# Single and paired edits to a nanobody against an Hsp90 ATPase activator homolog

The target was the Activator of Hsp90 ATPase homolog 1-like protein from Chitinophaga.

Target sequence: MSTPGKTTGHTASQGWEIGVRRTFALSPAAAWETLFSQPILGIWLDNEANIAFQKGDTYTTASGITVTVTSVTEVKVIRMKWQQKGQADTSTLQIRVIPAKDKTTISFHHEWLANGAERESMKTYWTHVLDAIGHTLKG

Starting nanobody, numbered sequentially along the chain rather than by an antibody scheme: QVQLVESGGGLVQVGGSLRLSCVVSGSVSSLGVMGWYRQAPGKRREMVADISSSGSPYYAGSVKGRFTISRDNAKKTSYLQMNNVKPEDTGVYYCRLLSYGTYWGQGTQVTVSS

A model of the two together, with the target as the first chain:
């Protein structure tokens, strides 16, 4: 789902964006806890991550990615700015947990990516995270 | 080695109550999400309830209002209180722990008879 990013009367431009999602046999609270606890947190952010994921929190990974939490509704959605090392522009990551009957869909949506190559790279990245979640849940 | 041991299964009459327990033994790095799943013959294992490490419970629609999940972290135990049981509650009940991976119990049979 795309939303125009400008309010100044210019033709809306989304930038490059991707979304990937998958449904797991977990409650929304369990899915949220899984995303923001090790080992899954270490896969998508950092093994050393020391961030409470409250609005305004900022963390820079060992690889140079800086995230800044812009909004959070616990067990529903978190939005953060995502800035890779050496880039002036930021992208926006949204993580959602969505009830799906007796299961939960985990959704990664990454907006305002710099170009199509970065879009494909981030699609692969978040798909890998979803795969890792699935492996962790199987034991 | 981590082991999950269920107890409390058995035969129960329709409308009756049964309490299942799941004790985690061995060393775990963290006591994360605990849950209960069930499997009827010929069906897929389905979630019944889970409870977050902070104590937030969640229930499948088919059991909401009749079952209660709780946990006692000091005893490394989760409980499933099954009230007003129905024939469709019959199955093998498995507990699960998420802690740097998934651990499953071996299951306990619950049979609801009329």
């Amino acid at each position: 789902m795309s939303t125009p990013g400008k309010t100044t009367g210019h033709t809306a431009s989304q930038g490059w964006e991707i979304g990937v999602r998958r449904t797991f046999a977990l409650s929304p609270a369990a899915a949220w806890e899984t995303l923001f606890s090790q080992p899954i947190l270490g896969i998508w952010l950092d093994n050393e991550a020391n961030i409470a994921f409250q609005k305004g929190d900022t963390y820079t990974t060992a690889s140079g990615i800086t995230v800044t939490v812009t909004s959070v509704t616990e067990v529903k959605v978190i939005r953060m700015k995502w800035q890779q090392k050496g880039q002036a522009d930021t992208s926006t990551l949204q993580i959602r947990v969505i009830p799906a009957k007796d299961k939960t869909t985990i959704s990664f949506h990454h907006e305002w990516l710099a170009n199509g190559a970065e879009r494909e790279s981030m699609k692969t990245y978040w798909t890998h995270v979803l795969d890792a979640i699935g492996h962790t849940l199987k034991g | 080695q981590v082991q999950l041991v269920e107890s409390g299964g058995g035969l129960v009459q329709v409308g009756g109550s049964l309490r299942l327990s799941c004790v985690v033994s061995g060393s775990v790095s963290s006591l994360g999400v605990m849950g209960w799943y069930r499997q009827a013959p010929g069906k897929r294992r389905e979630m019944v309830a889970d409870i977050s490490s902070s104590g937030s419970p969640y229930y499948a629609g088919s059991v909401k209002g009749r079952f209660t999940i709780s946990r006692d972290n000091a005893k490394k135990t989760s409980y499933l209180q099954m009230n007003n049981v129905k024939p469709e509650d019959t199955g093998v009940y498995y507990c699960r722990l998420l802690s740097y991976g998934t651990y499953w119990g071996q299951g306990t049979q619950v049979t609801v008879s009329s």

All structures and all statements about binding here came from computation, not measurement.

1. The first round made the edit D50Y in CDR2, and the modelled interaction got much weaker. In the starting design, binder D50 lay against target loop residue S27 and hydrogen-bonded to both its side chain and its backbone. The variant could not be placed with confidence. A tyrosine ring was probably too large for a site where a short carboxylate had accepted these bonds. The starting design remained the parent.

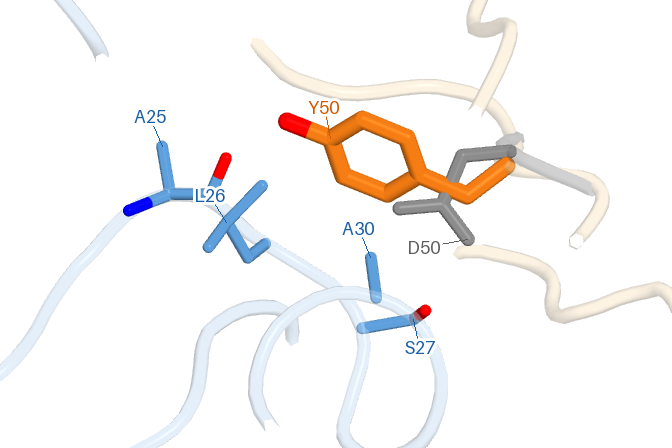
D50Y laid onto the parent's pose near target A25, L26, S27 and A30, with the old side chain gray, the new one orange and target residues blue. Here and below, any dashes link polar atoms that lie close in one sampled model; the discussion ignores those that don't recur across predictions.

2. G32T in CDR1 and S53N in CDR2 were tried together, and the calculation strongly disfavored them. Both positions faced target helix residue E33: binder G32 only grazed it, while S53 hydrogen-bonded to it through backbone and side chain. No reliable pose emerged, and the pair was dropped. Asparagine may have spoiled the serine's bonding geometry, or threonine may have crowded the loop, but the two effects could not be separated.

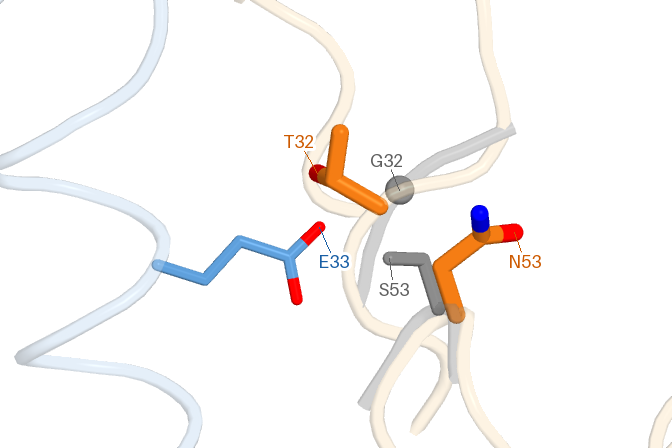
G32T and S53N laid onto the parent's pose beside target E33.

3. With T102H in CDR3, the modelled interface deteriorated. Binder T102 had hydrogen-bonded to the backbone of target T136 and L137 and rested against L137 and G139, at the chain's C-terminal end. The histidine variant had no dependable pose and was set aside. Its ring may have fitted poorly so close to the target's main chain.

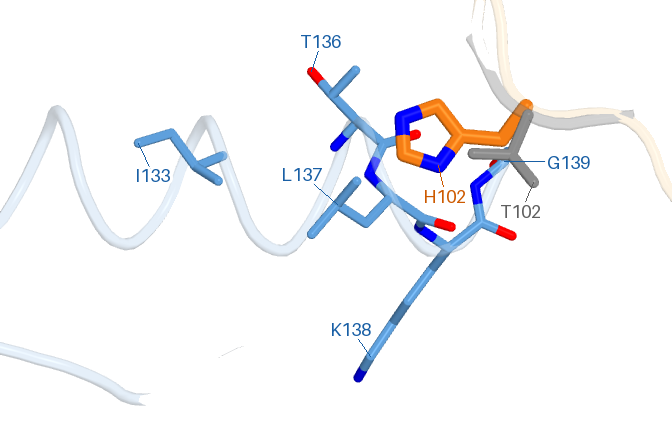
T102H laid onto the parent's pose, with target I133 and T136 through G139.

4. T102D, at the same position, was predicted to strengthen binding greatly. The pose shifted, and binder D102 exchanged the threonine's contacts for a backbone-to-backbone hydrogen bond with target Q38. Binder V33 gained packing on target A29, and L98 on A30 and E33. Meanwhile binder Y37, M47 and D50 each lost a contact with the target's A25–S27 loop. Since the new bond did not use the carboxylate, the benefit may have come from the overall repositioning or from charge. This variant became the parent.

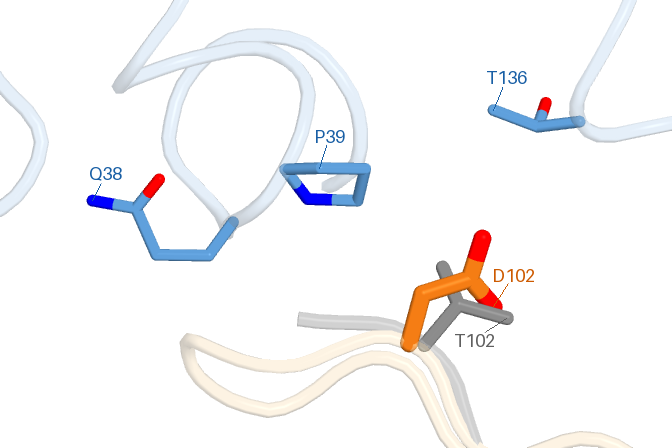
T102D with target Q38, P39 and T136, the earlier binder laid onto the new pose.

5. The CDR3 edit L98F made the modelled interaction much weaker. In the parent, binder L98 packed against A30 and E33 on the target helix, whereas the phenylalanine variant had no trustworthy pose. Both side chains are hydrophobic, so shape was the likelier problem: a broad, rigid ring may not fit where a branched leucine does. Leucine was kept.

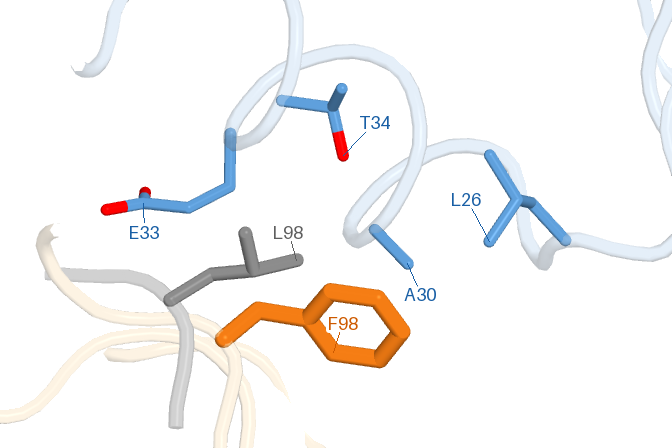
L98F with target L26, A30, E33 and T34.

6. Two CDR2 edits, S52T and Y58W, were combined, and the modelled interface improved. Binder T52 packed on target A29, which the serine had scarcely reached. W58 kept the tyrosine's packing on target S27, P28 and D102 but lost its hydrogen bond to the K101 backbone. The pose shifted again, restoring the loop contacts of binder Y37, M47 and D50 and giving up those that V33 and L98 had gained in round 4. Extra nonpolar surface plausibly helped, though this round could not credit either edit alone. Both entered the new parent.

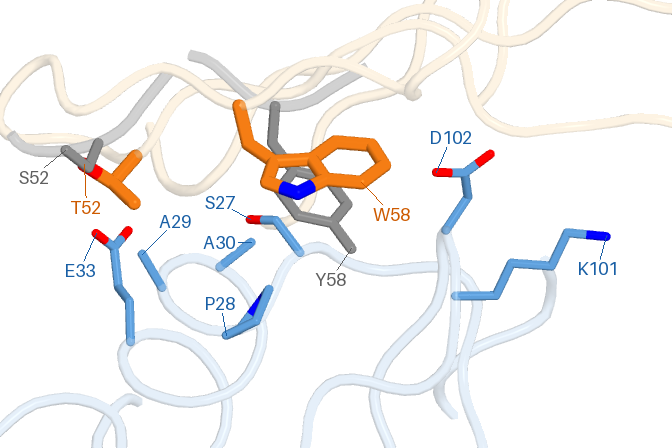
S52T and Y58W with target S27 through A30, E33, K101 and D102.

7. Pairing V33I in CDR1 with L98F was predicted to weaken binding severely. Binder V33 had sat against target A30 and E33, and L98 now lay on target L26 and L137. The double variant gave no credible pose and was discarded. Each edit added bulk at an existing contact, so crowding was a reasonable inference, and L98F had already fared badly by itself in the previous parent.

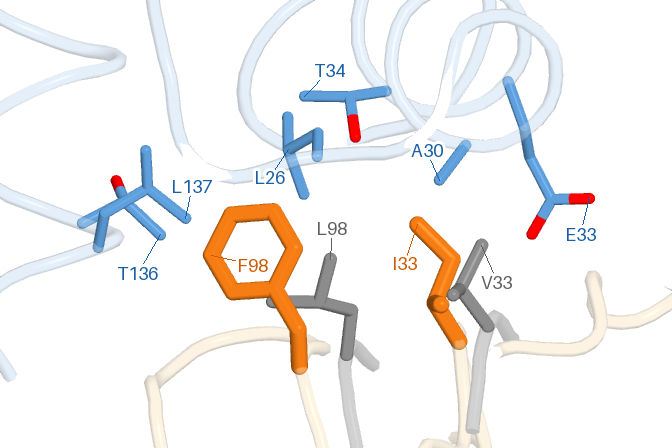
V33I and L98F with target L26, A30, E33, T34, T136 and L137.

8. W58Y returned tyrosine to position 58 while leaving T52 in place, and the calculation disfavored it. Binder Y58 packed on target S27, P28 and D102 as the tryptophan had, and added hydrogen bonds to target D102 and the K101 backbone. Binder M47 also reached target D102. The contacts therefore did not explain the loss. The broader indole may have covered this surface better, while hydrogen bonds that compete with water can yield little. Tryptophan stayed, now supported by a direct comparison.

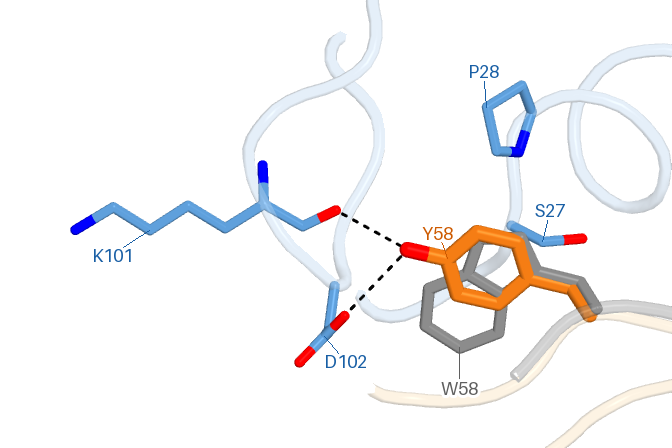
W58Y with target S27, P28, K101 and D102.

9. Under V33I alone, the modelled interface deteriorated sharply. Binder I33 packed on the same target residues as valine, A30 and E33, and the only contact lost was between binder Y100 and target P39. That was little to account for so large a change. One extra carbon against the helix may have disturbed the seating of the nanobody. The parent kept its valine.

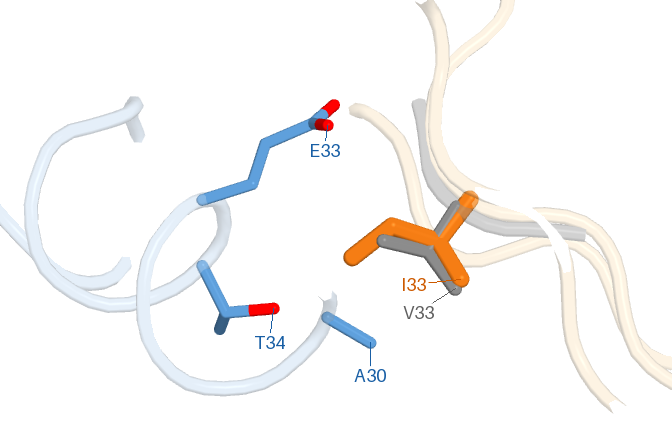
V33I with target A30, E33 and T34.

10. The next round tested W58L, and the modelled interaction became far weaker. Binder W58 had spanned target S27, P28 and D102, bridging two loops, but the leucine variant could not be positioned reliably. Leucine is hydrophobic yet lacks the reach and flat face of an indole, which suggested that nonpolar character alone was not enough here. The edit was not retained.

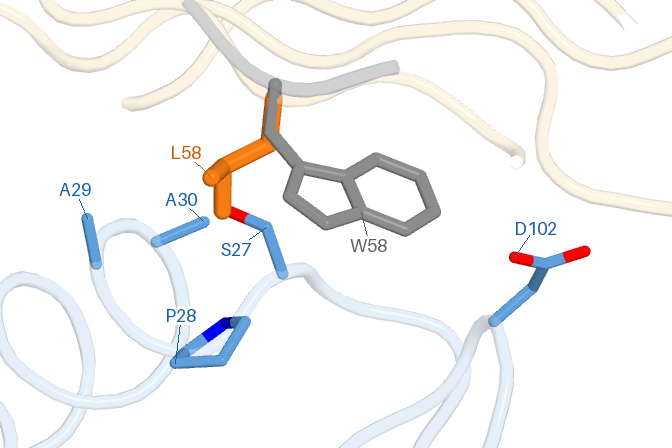
W58L laid onto the parent's pose, with target S27 through A30 and D102.

11. Together, S53T and W58F were heavily disfavored by the calculation. Binder T53 preserved both hydrogen bonds to target E33 and added packing on it. F58 touched the same target residues as the tryptophan, and binder M47 gained contact with target D102. The contacts again offered no explanation. A smaller ring at 58 fitted the pattern of rounds 8 and 10, but the added methyl at 53 could also have been responsible. Neither edit was carried forward.

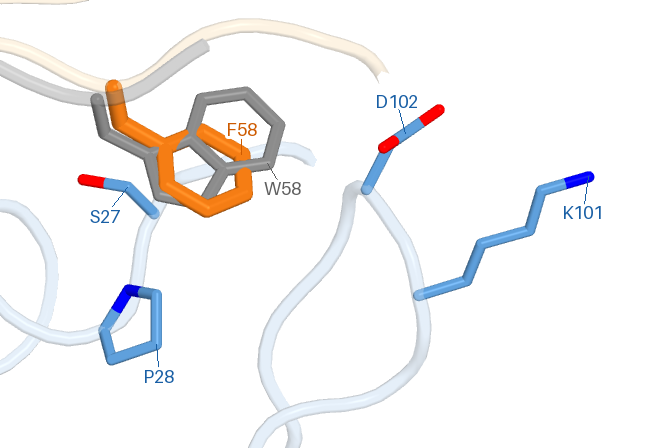
W58F with target S27, P28, K101 and D102.

12. Y100D in CDR3 made the modelled interaction stronger. Binder Y100 had packed on target Q38 and P39, whereas the aspartate only brushed P39. The gain thus came with less contact, and no new interaction accounted for it. The ring was evidently dispensable, and a small charged residue may have suited this edge of the interface better. The variant took over as parent.

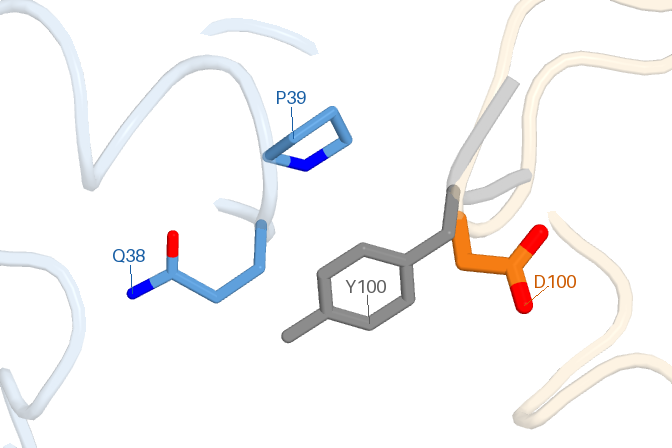
Y100D with target Q38 and P39.

13. V33K and D102Q, made together in the binder, were predicted to weaken binding greatly. In the parent, V33 packed on target A30 and E33, and binder D102 now hydrogen-bonded to the backbone of target K138. The variant yielded no convincing pose. Lysine might have paired with target E33, but it put a long, charged chain where even isoleucine had been disfavored. Glutamine also lengthened residue 102 and removed its charge, so neither edit could be blamed alone. The parent was unchanged.

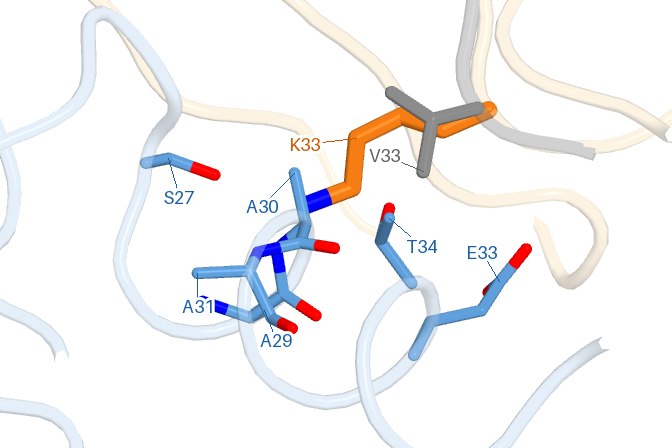
V33K laid onto the parent's pose, with target S27, A29, A30, A31, E33 and T34.

14. After D100G, the modelled interface deteriorated. Binder G100 made glancing contact with target Q38 and P39, little different from the aspartate's light touch on P39. Removing the tyrosine's bulk was therefore probably not the whole benefit in round 12. Aspartate may have contributed through its charge, or glycine may have left CDR3 too flexible. D100 was retained.

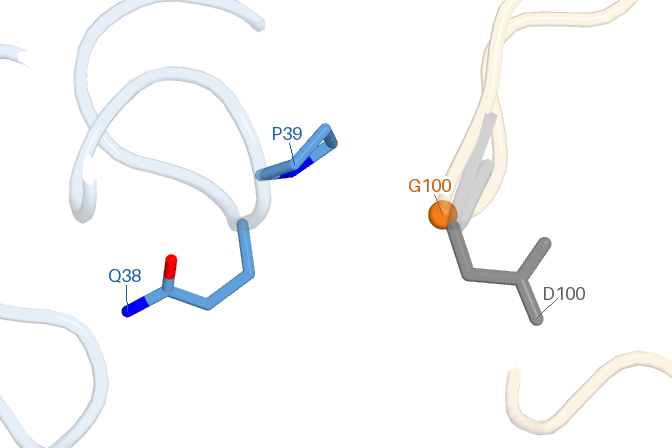
D100G with target Q38 and P39.

15. G32A in CDR1 left the modelled interaction essentially unchanged. Like the glycine, binder A32 only skimmed target E33, and the neighboring binder V33 lost its packing on that residue. Position 32 apparently had room for a methyl group but gained nothing from it. The parent kept G32.

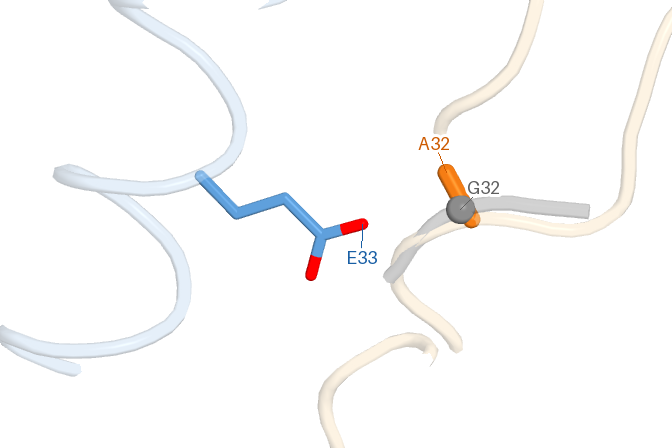
G32A beside target E33.

16. The calculation strongly disfavored R96F, at the base of CDR3. Binder R96 had hydrogen-bonded to the backbone of target A25, and no reliable pose was found without it. Phenylalanine cannot donate a side-chain hydrogen bond and lacks arginine's flexible reach, either of which could have mattered. Arginine was kept.

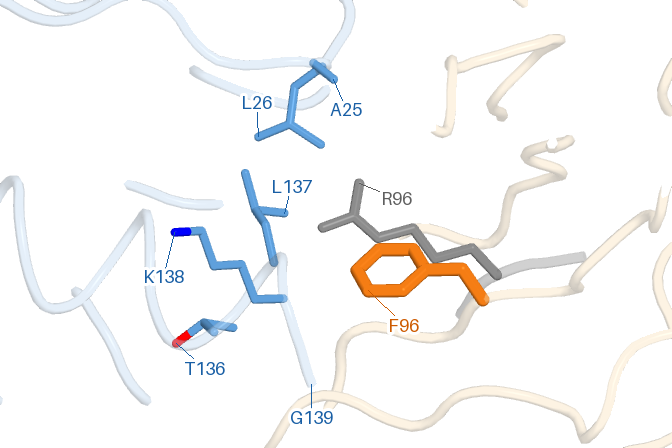
R96F laid onto the parent's pose, with target A25, L26 and T136 through G139.

The best design overall was the parent established in round 12, carrying S52T, Y58W, Y100D and T102D. Its modelled interface was confident, and it was predicted to bind far more strongly than the starting nanobody.

Final sequence: QVQLVESGGGLVQVGGSLRLSCVVSGSVSSLGVMGWYRQAPGKRREMVADITSSGSPWYAGSVKGRFTISRDNAKKTSYLQMNNVKPEDTGVYYCRLLSDGDYWGQGTQVTVSS

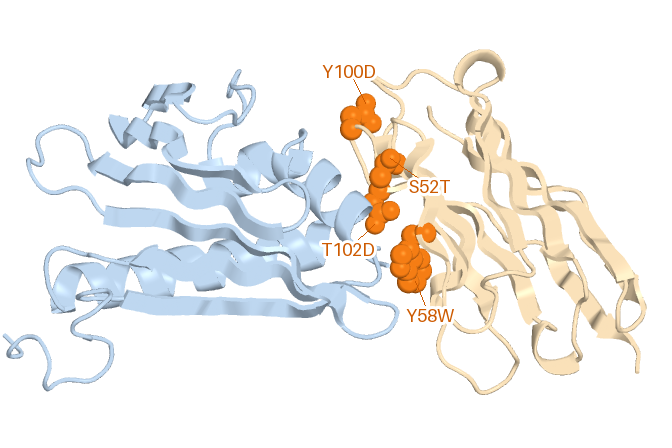
The final complex, with the target pale blue, the binder pale orange and the side chains that differ from the start as orange spheres.

Against this target, the predictions favored a binder that met the A25–S27 loop with polar side chains. Binder D50 bonded to S27 and R96 to the A25 backbone, and an aromatic replacement at either position was strongly disfavored. Binder Y37 also bonded to A25, M47 packed on A25 and L26, and A60 and G61 met target D102, although these framework positions were never varied.

Along the target's A29–E33 helix, the calculation favored compact residues: binder V33 for packing and S53 for hydrogen bonds to E33, with T52 against A29. The edits at 52 and 53 were only made in pairs, so those preferences were less certain. Binder position 98, against target L26, favored leucine over phenylalanine. Added bulk was favored at binder position 58, where tryptophan lay across target S27 and D102 and outperformed tyrosine and leucine.

In CDR3, the predictions favored aspartate at binder position 102, near the target's C-terminus, and at position 100, which hardly touched the target. The edits to avoid were larger side chains at binder positions 33, 50 and 98, smaller ones at 58, phenylalanine at 96, glycine at 100 and histidine at 102. Additional contacts alone were no assurance of a stronger modelled interaction.